# A minibinder at the helical face of a Tox-SHH domain

The target was a Tox-SHH domain-containing protein from Paenibacillus popilliae: MDFTYRRLDEKENKQGNVKGGSFKEVNASKGQNEVGHHIAQNAYNKRNGISRNDGPAVLMSKYDHSMTRTFAGKGKASMRADDALRLNGRQRMAKDVWDVRKHFGRNYNEGLRQAVRYGQQVYKKIK

The starting design was a 71-residue minibinder: MSDDDDDDVTFALEMVRLFGSMRGSPKASRKFFKRMLREMLKELGPDERRRAVARADGDDDDAAEALAALA

A model of the two together, with the target as the first chain:
Amino acid sequence: MDFTYRRLDEKENKQGNVKGGSFKEVNASKGQNEVGHHIAQNAYNKRNGISRNDGPAVLMSKYDHSMTRTFAGKGKASMRADDALRLNGRQRMAKDVWDVRKHFGRNYNEGLRQAVRYGQQVYKKIK
Amino acid sequence: MSDDDDDDVTFALEMVRLFGSMRGSPKASRKFFKRMLREMLKELGPDERRRAVARADGDDDDAAEALAALA
């Protein structure tokens, strides 16, 4: 992330400063060309009774989101890979954090830390 | 954000804590995450690793155990 881009425009400031957490909070904070990126995948969360809005997520540009291991048509294969490893929610979250770090370096670290902190509480309730 | 080195250490500790909460996970998944954590910790310099170990020793038995396993 380029910090000379302190040009979070007025719309983004009015939407708040949540970089990671629940998808609801992150989605409420997004600006143009941003989305909430679920970690772990929404499909996994729904399987375990966690709504789209309650799923852990990080605020991400639409372009970067399209590059992730779980985007759109890649999501089904990613679910199968994680199922084959018998990953629980925390483990899937960790794998998706690493995917973001590998693609984008430190750009999303603040959001990732926030999402992980929230997700630890969410996934603690799942057996 | 101004403390890039501290951010990396804090981030690594969050991942170590997340990883440590996986006690009782299947062997294959633990092996996978041990490798992943090892790769992430290799990105830290020696001073950053020492700080991570020191913070883990004070914070979390699981984090300290995971870091020791990678030494």

The site was a mostly helical surface of the target, with L85 and L87 at one end, A94, V97 and W98 in the middle, and R101 and R106 at the other end. The binder met it with two helices and their connecting loop. All residues numbered above 71 below belong to the target, and all edits were made in the binder. Structures and outcomes alike came from computational prediction, and none was measured in an assay.

## The edge near R90

Given M22D/E39D/M40F, the model expected binding essentially unaltered from the start. Binder M22 had packed against target Q91, whereas D22 formed a salt bridge with R90. Shortening E39 removed a marginal contact with W98, and F40 reached R101 as well as W98. The pose shifted, however, and binder M15 and L18 lost some packing, which may have offset the gains. The starting design remained the running best.

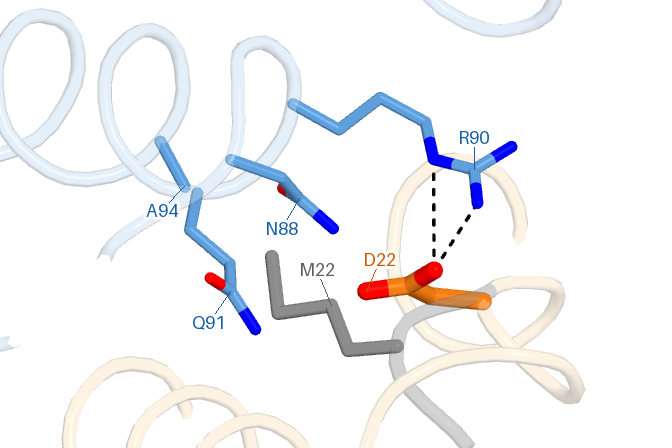
M22D near target R90, Q91 and A94, with the old side chain in gray, the new one in orange and the target's residues in blue. In every panel, a dashed line is a polar contact in that particular model; the text goes by what most predictions agree on, which may be fewer bonds.

With L18M/S21Y, binding would probably have been little changed, and neither edit was kept. In the first helix, L18 had lain against target R90, M93, A94 and Q120, while M18 met only A94 and V116. In the loop, Y21 packed on R90, which serine had just grazed. The aromatic ring may have made up for what methionine gave away.

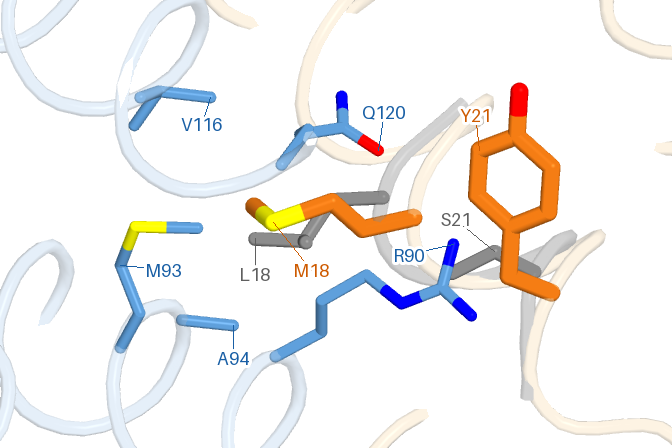
L18M/S21Y with target R90, M93, A94, V116 and Q120.

## The connecting loop and the two helix faces

The predicted outcome of S25L/S29G was a more stable complex. S25, in the binder's loop, had hydrogen-bonded to target Q91; leucine instead packed against both Q91 and L87. Position 29, in the second helix, made only glancing contact as either serine or glycine. Covering the nonpolar L87 was a plausible source of the gain, although the edits were not tested separately. Both entered the running best.

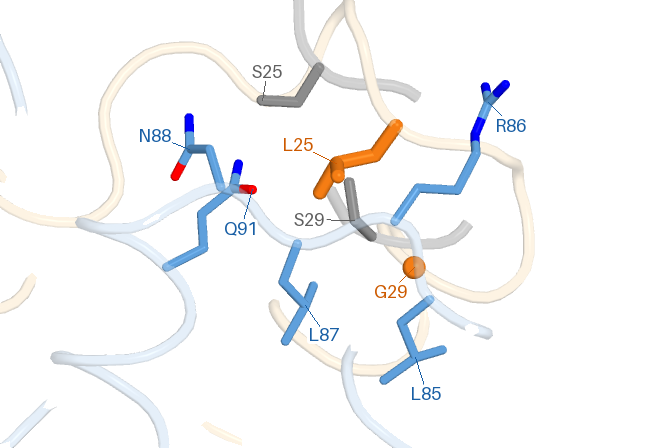
S25L/S29G with target L85, L87 and Q91.

According to the model, F11M/F32L likely had little effect on binding, and it was set aside. Binder F11 had rested on target V97, R101, L112 and R113. Methionine kept the last two and added N109, while L32 packed on K95 as phenylalanine had. At this stage, other sizeable nonpolar side chains could apparently stand in for both rings.

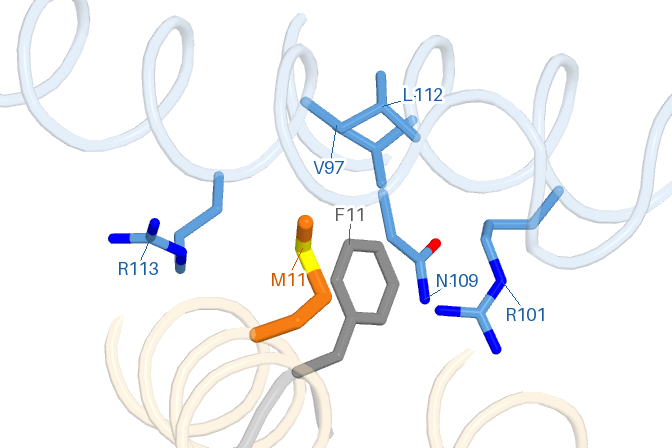
F11M with target V97, R101, N109, L112 and R113.

The notable thing about F19I/F33L was that it greatly strengthened the predicted interaction. F19, in the first helix, had scarcely reached target Q91, whereas I19 made a backbone hydrogen bond with it and packed on A94. L33 kept phenylalanine's contacts with L87 and Q91. New hydrogen bonds also joined binder L18, through the backbone, to R90, and E39 to W98. Smaller side chains may have let the helices seat more closely. This mutant became the running best.

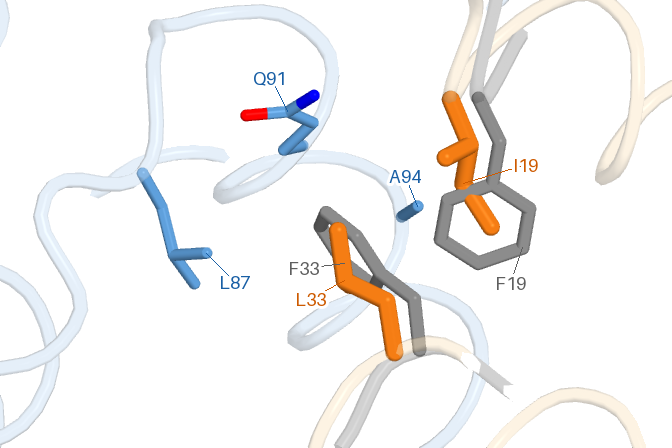
F19I/F33L with target L87, Q91 and A94.

Against the target, the D4E/F32H/L33F mutant was predicted to perform better than the running best, and replaced it. Position 4 made no stable contact before or after. H32 retained packing on target L85 and K95, and the restored F33 still met L87 and Q91. Binder L25 and P26 regained contacts with Q91 and L85, while a few others disappeared. A more polar ring might suit the neighbourhood of a lysine, but the contacts did not explain the gain. That F33 could return suggested that I19 had mattered more in the preceding mutant.

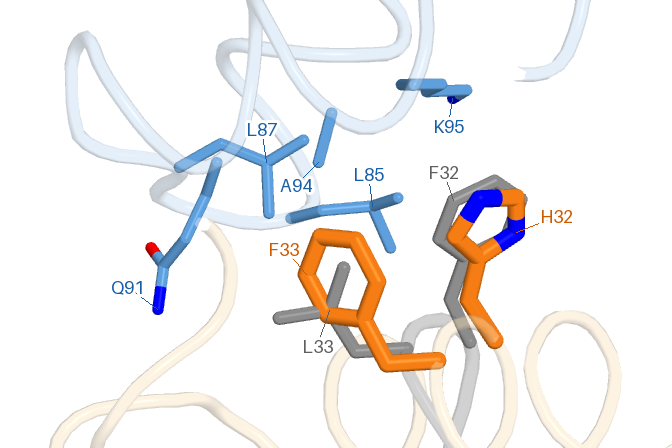
F32H/L33F with target L85, L87, Q91 and K95.

## Around W98 and the flanking arginines

Given L25T/E43D, the model expected greatly diminished binding, and the running best stood. T25 exchanged leucine's packing on target L87 and Q91 for a hydrogen bond to Q91, and the backbone hydrogen bonds from binder I19 and S21 to that residue vanished. In the second helix, E43 had packed on W98 and formed a salt bridge with R101. Aspartate, equally charged but shorter, reached neither. Either edit could have caused the loss.

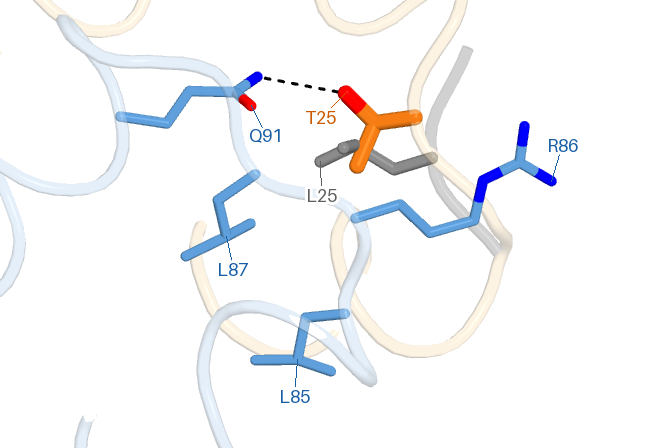
L25T with target L85, R86, L87 and Q91.

With D7E/M40A/E43R, binding would probably have been severely compromised, so these edits were also dropped. E7 gained a hydrogen bond to target N109, and A40 still touched W98, though with much less side chain than methionine. R43 lost both of glutamate's contacts, plausibly because it brought a positive charge close to R101. Binder E39 also lost its hydrogen bond to W98.

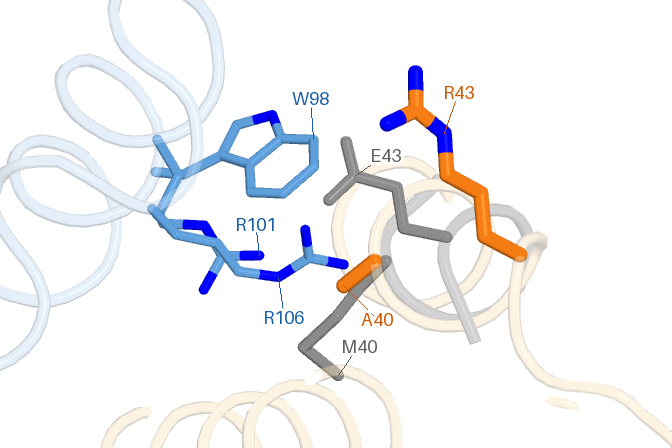
M40A/E43R with target W98, R101 and R106.

The predicted outcome of L18M/M40L was a complex of about the same stability, and the running best was retained. M18 gave up target R90 and Q120, added V97, and kept M93, A94 and V116. L40 packed on W98 as methionine had. Both positions appeared to accept an exchange between nonpolar residues of similar size.

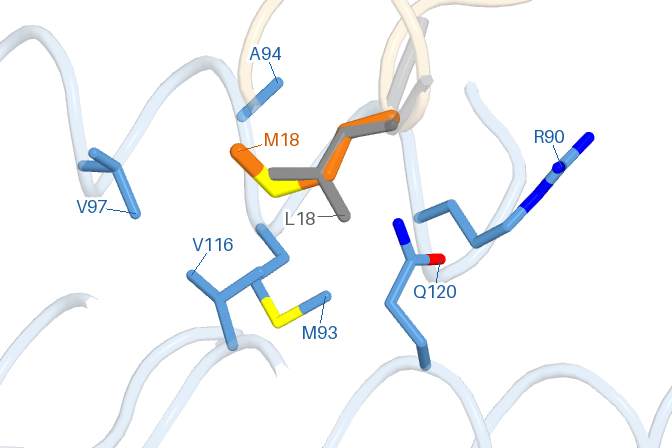
L18M with target R90, M93, A94, V97, V116 and Q120.

By the model's account, R17F/E43A likely diminished binding sharply, and it was not adopted. Binder R17 had only brushed target R90 and Q120, while F17 made a backbone hydrogen bond with the former and packed on the latter. A43, however, reached neither W98 nor R101, and the hydrogen bond between E39 and W98 again disappeared. As position 17 had gained contacts, the truncation at 43 was the likelier cause.

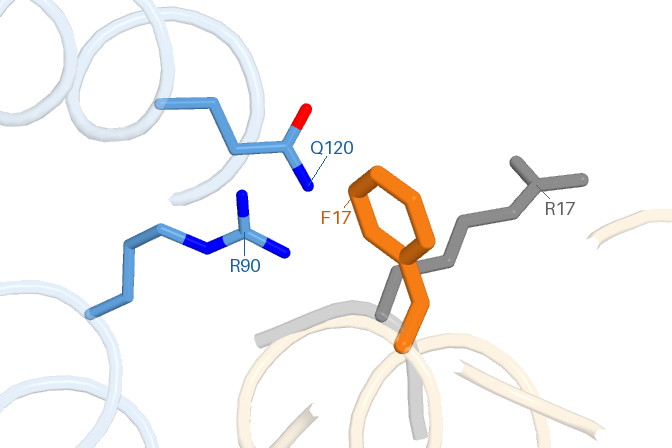
R17F with target R90 and Q120.

The point about D7E/M40A was that it weakened the predicted interaction, and it too was discarded. E7 again hydrogen-bonded to target N109, where aspartate had only skimmed R113. A40 stayed in contact with W98 but presumably covered less of the indole ring. The decline was smaller than with D7E/M40A/E43R, which showed that E43R carried a cost of its own in this background.

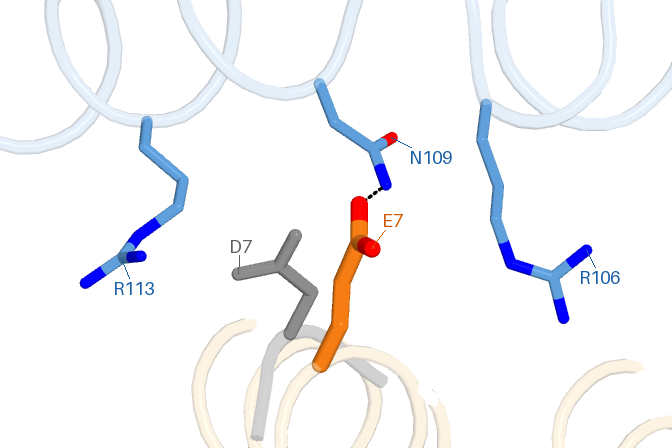
D7E with target R106, N109 and R113.

The M15A/E43Q mutant was predicted to perform on par with the running best, which stayed in place. A15 lost methionine's packing on target A94 and V97, while binder F11 moved from W98 toward N109 and L112. Q43 lost the salt bridge with R101 but still packed on W98, unlike aspartate, arginine or alanine. Reaching the tryptophan therefore seemed more important at position 43 than carrying a negative charge.

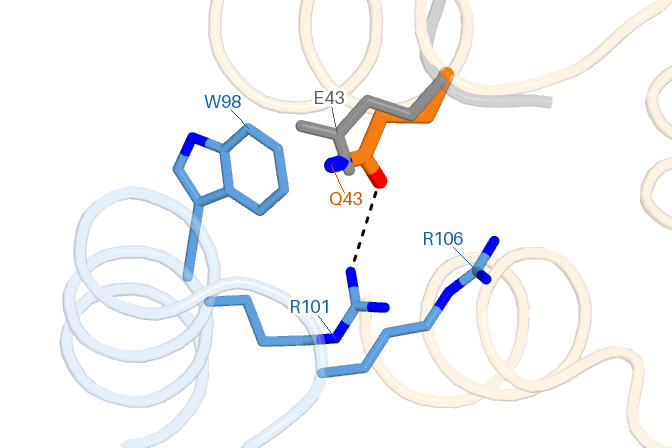
E43Q with target W98, R101 and R106.

Given D7E/R17D/M36Q, the model expected much the same binding, and nothing was carried forward. E7 formed a salt bridge with target R113, although binder D8 lost its own with R101. D17 hydrogen-bonded to Q120 and, through the backbone, to R90. Q36 kept methionine's packing on W98 and traded K95 for a hydrogen bond to the backbone of A94. The tolerance of D7E here pointed tentatively to M40A as the cause of the decline in D7E/M40A.

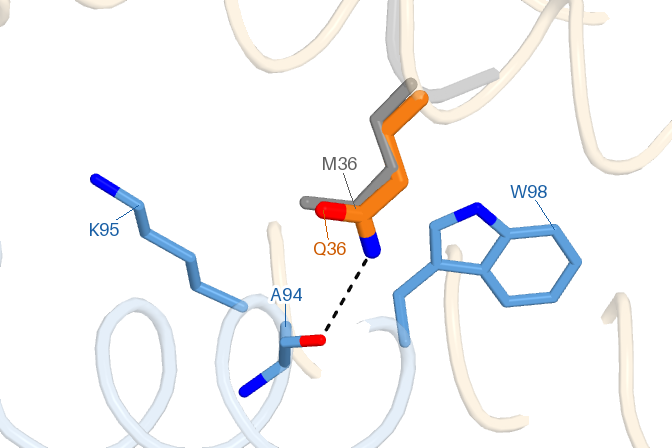
M36Q with target A94, K95 and W98.

## The patch from L85 to Q91

With P26Y/H32L, binding would probably have been badly compromised, and the running best was unchanged. Binder P26 had packed on target L85 and R86, whereas tyrosine packed on and hydrogen-bonded to R86 alone. L32 kept K95 but also lost L85. Leucine had been tolerated here in an earlier background, so the damage may have come from uncovering L85 at both positions, or from losing proline's constraint on the loop.

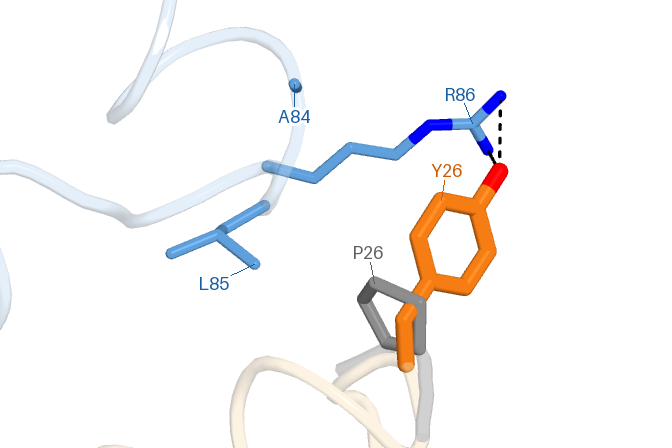
P26Y with target A84, L85 and R86.

The predicted outcome of F11Q/L25Y was a strongly destabilized complex, and the edits were not retained. Q11 hydrogen-bonded to target R101 and N109 but gave up phenylalanine's packing on V97 and W98. Y25 packed on and hydrogen-bonded to Q91 but left L87, and binder S21 lost its backbone hydrogen bond to Q91. At both positions, polar contacts had replaced nonpolar ones, apparently a poor exchange.

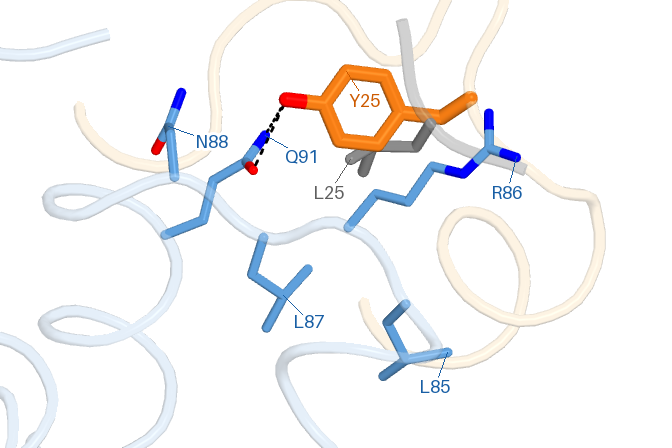
L25Y with target L85, R86, L87 and Q91.

According to the model, L25M/E39F likely diminished binding greatly, and it was set aside. M25 preserved leucine's contacts with target L87 and Q91. F39 packed on W98 but could not form glutamate's hydrogen bond, and binder F11 lost W98 while D8 lost its salt bridge with R101. Disruption around the tryptophan by the bulky ring was a plausible explanation, though a cost from the more flexible methionine could not be excluded.

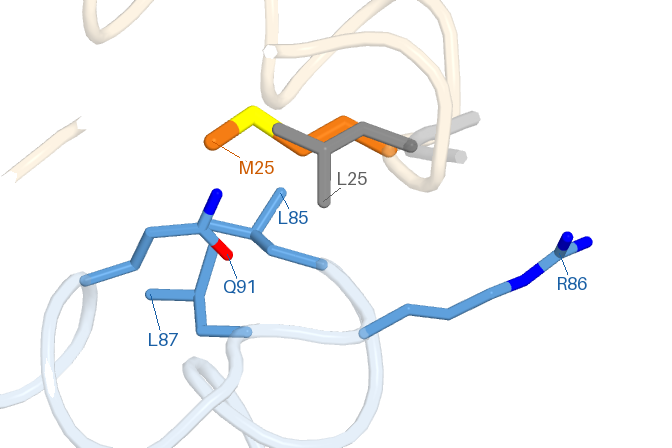
L25M with target L85, R86, L87 and Q91.

## What the target asked of a binder

The best design overall carried D4E/F19I/S25L/S29G/F32H relative to the start: MSDEDDDDVTFALEMVRLIGSMRGLPKAGRKHFKRMLREMLKELGPDERRRAVARADGDDDDAAEALAALA

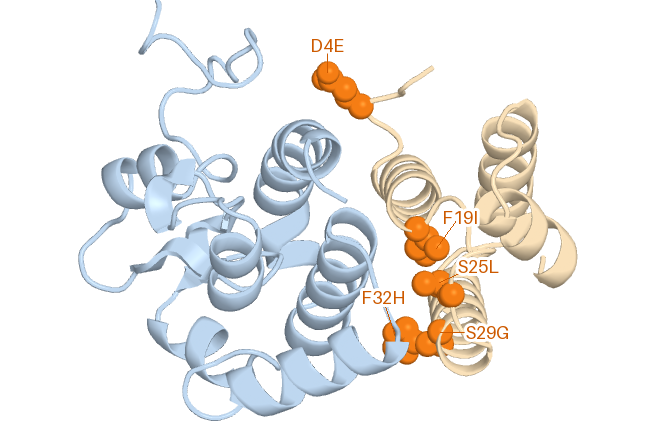
The whole final complex, with the target in pale blue, the binder in pale orange and the side chains that differ from the start as orange spheres.

This design had a confidently modelled interface and was predicted to bind far better than the start. Because edits always came in groups, most preferences at single positions remained inferences.

At one end of the site, the predictions favored covering target L85 and L87 with binder L25, P26, H32 and F33, while I19 and S21 made backbone hydrogen bonds with Q91. Along the first helix, they favored sizeable nonpolar residues at 11 and 18, with methionine tolerated at both, and D8 paired with target R101 and R106. Target W98 was enclosed by F11, M36, E39, M40 and E43. Here the predictions favored a large nonpolar residue at 40, a hydrogen-bonding glutamate at 39, and glutamate or glutamine at 43 to reach the ring.

The features to avoid were those of the mutants predicted to bind less well: a short or positive side chain at 43, alanine at 40, phenylalanine at 39, glutamine at 11, and replacements of L25 or P26. Throughout, the predictions favored keeping target L85, L87 and W98 covered over gaining hydrogen bonds or salt bridges at the rim.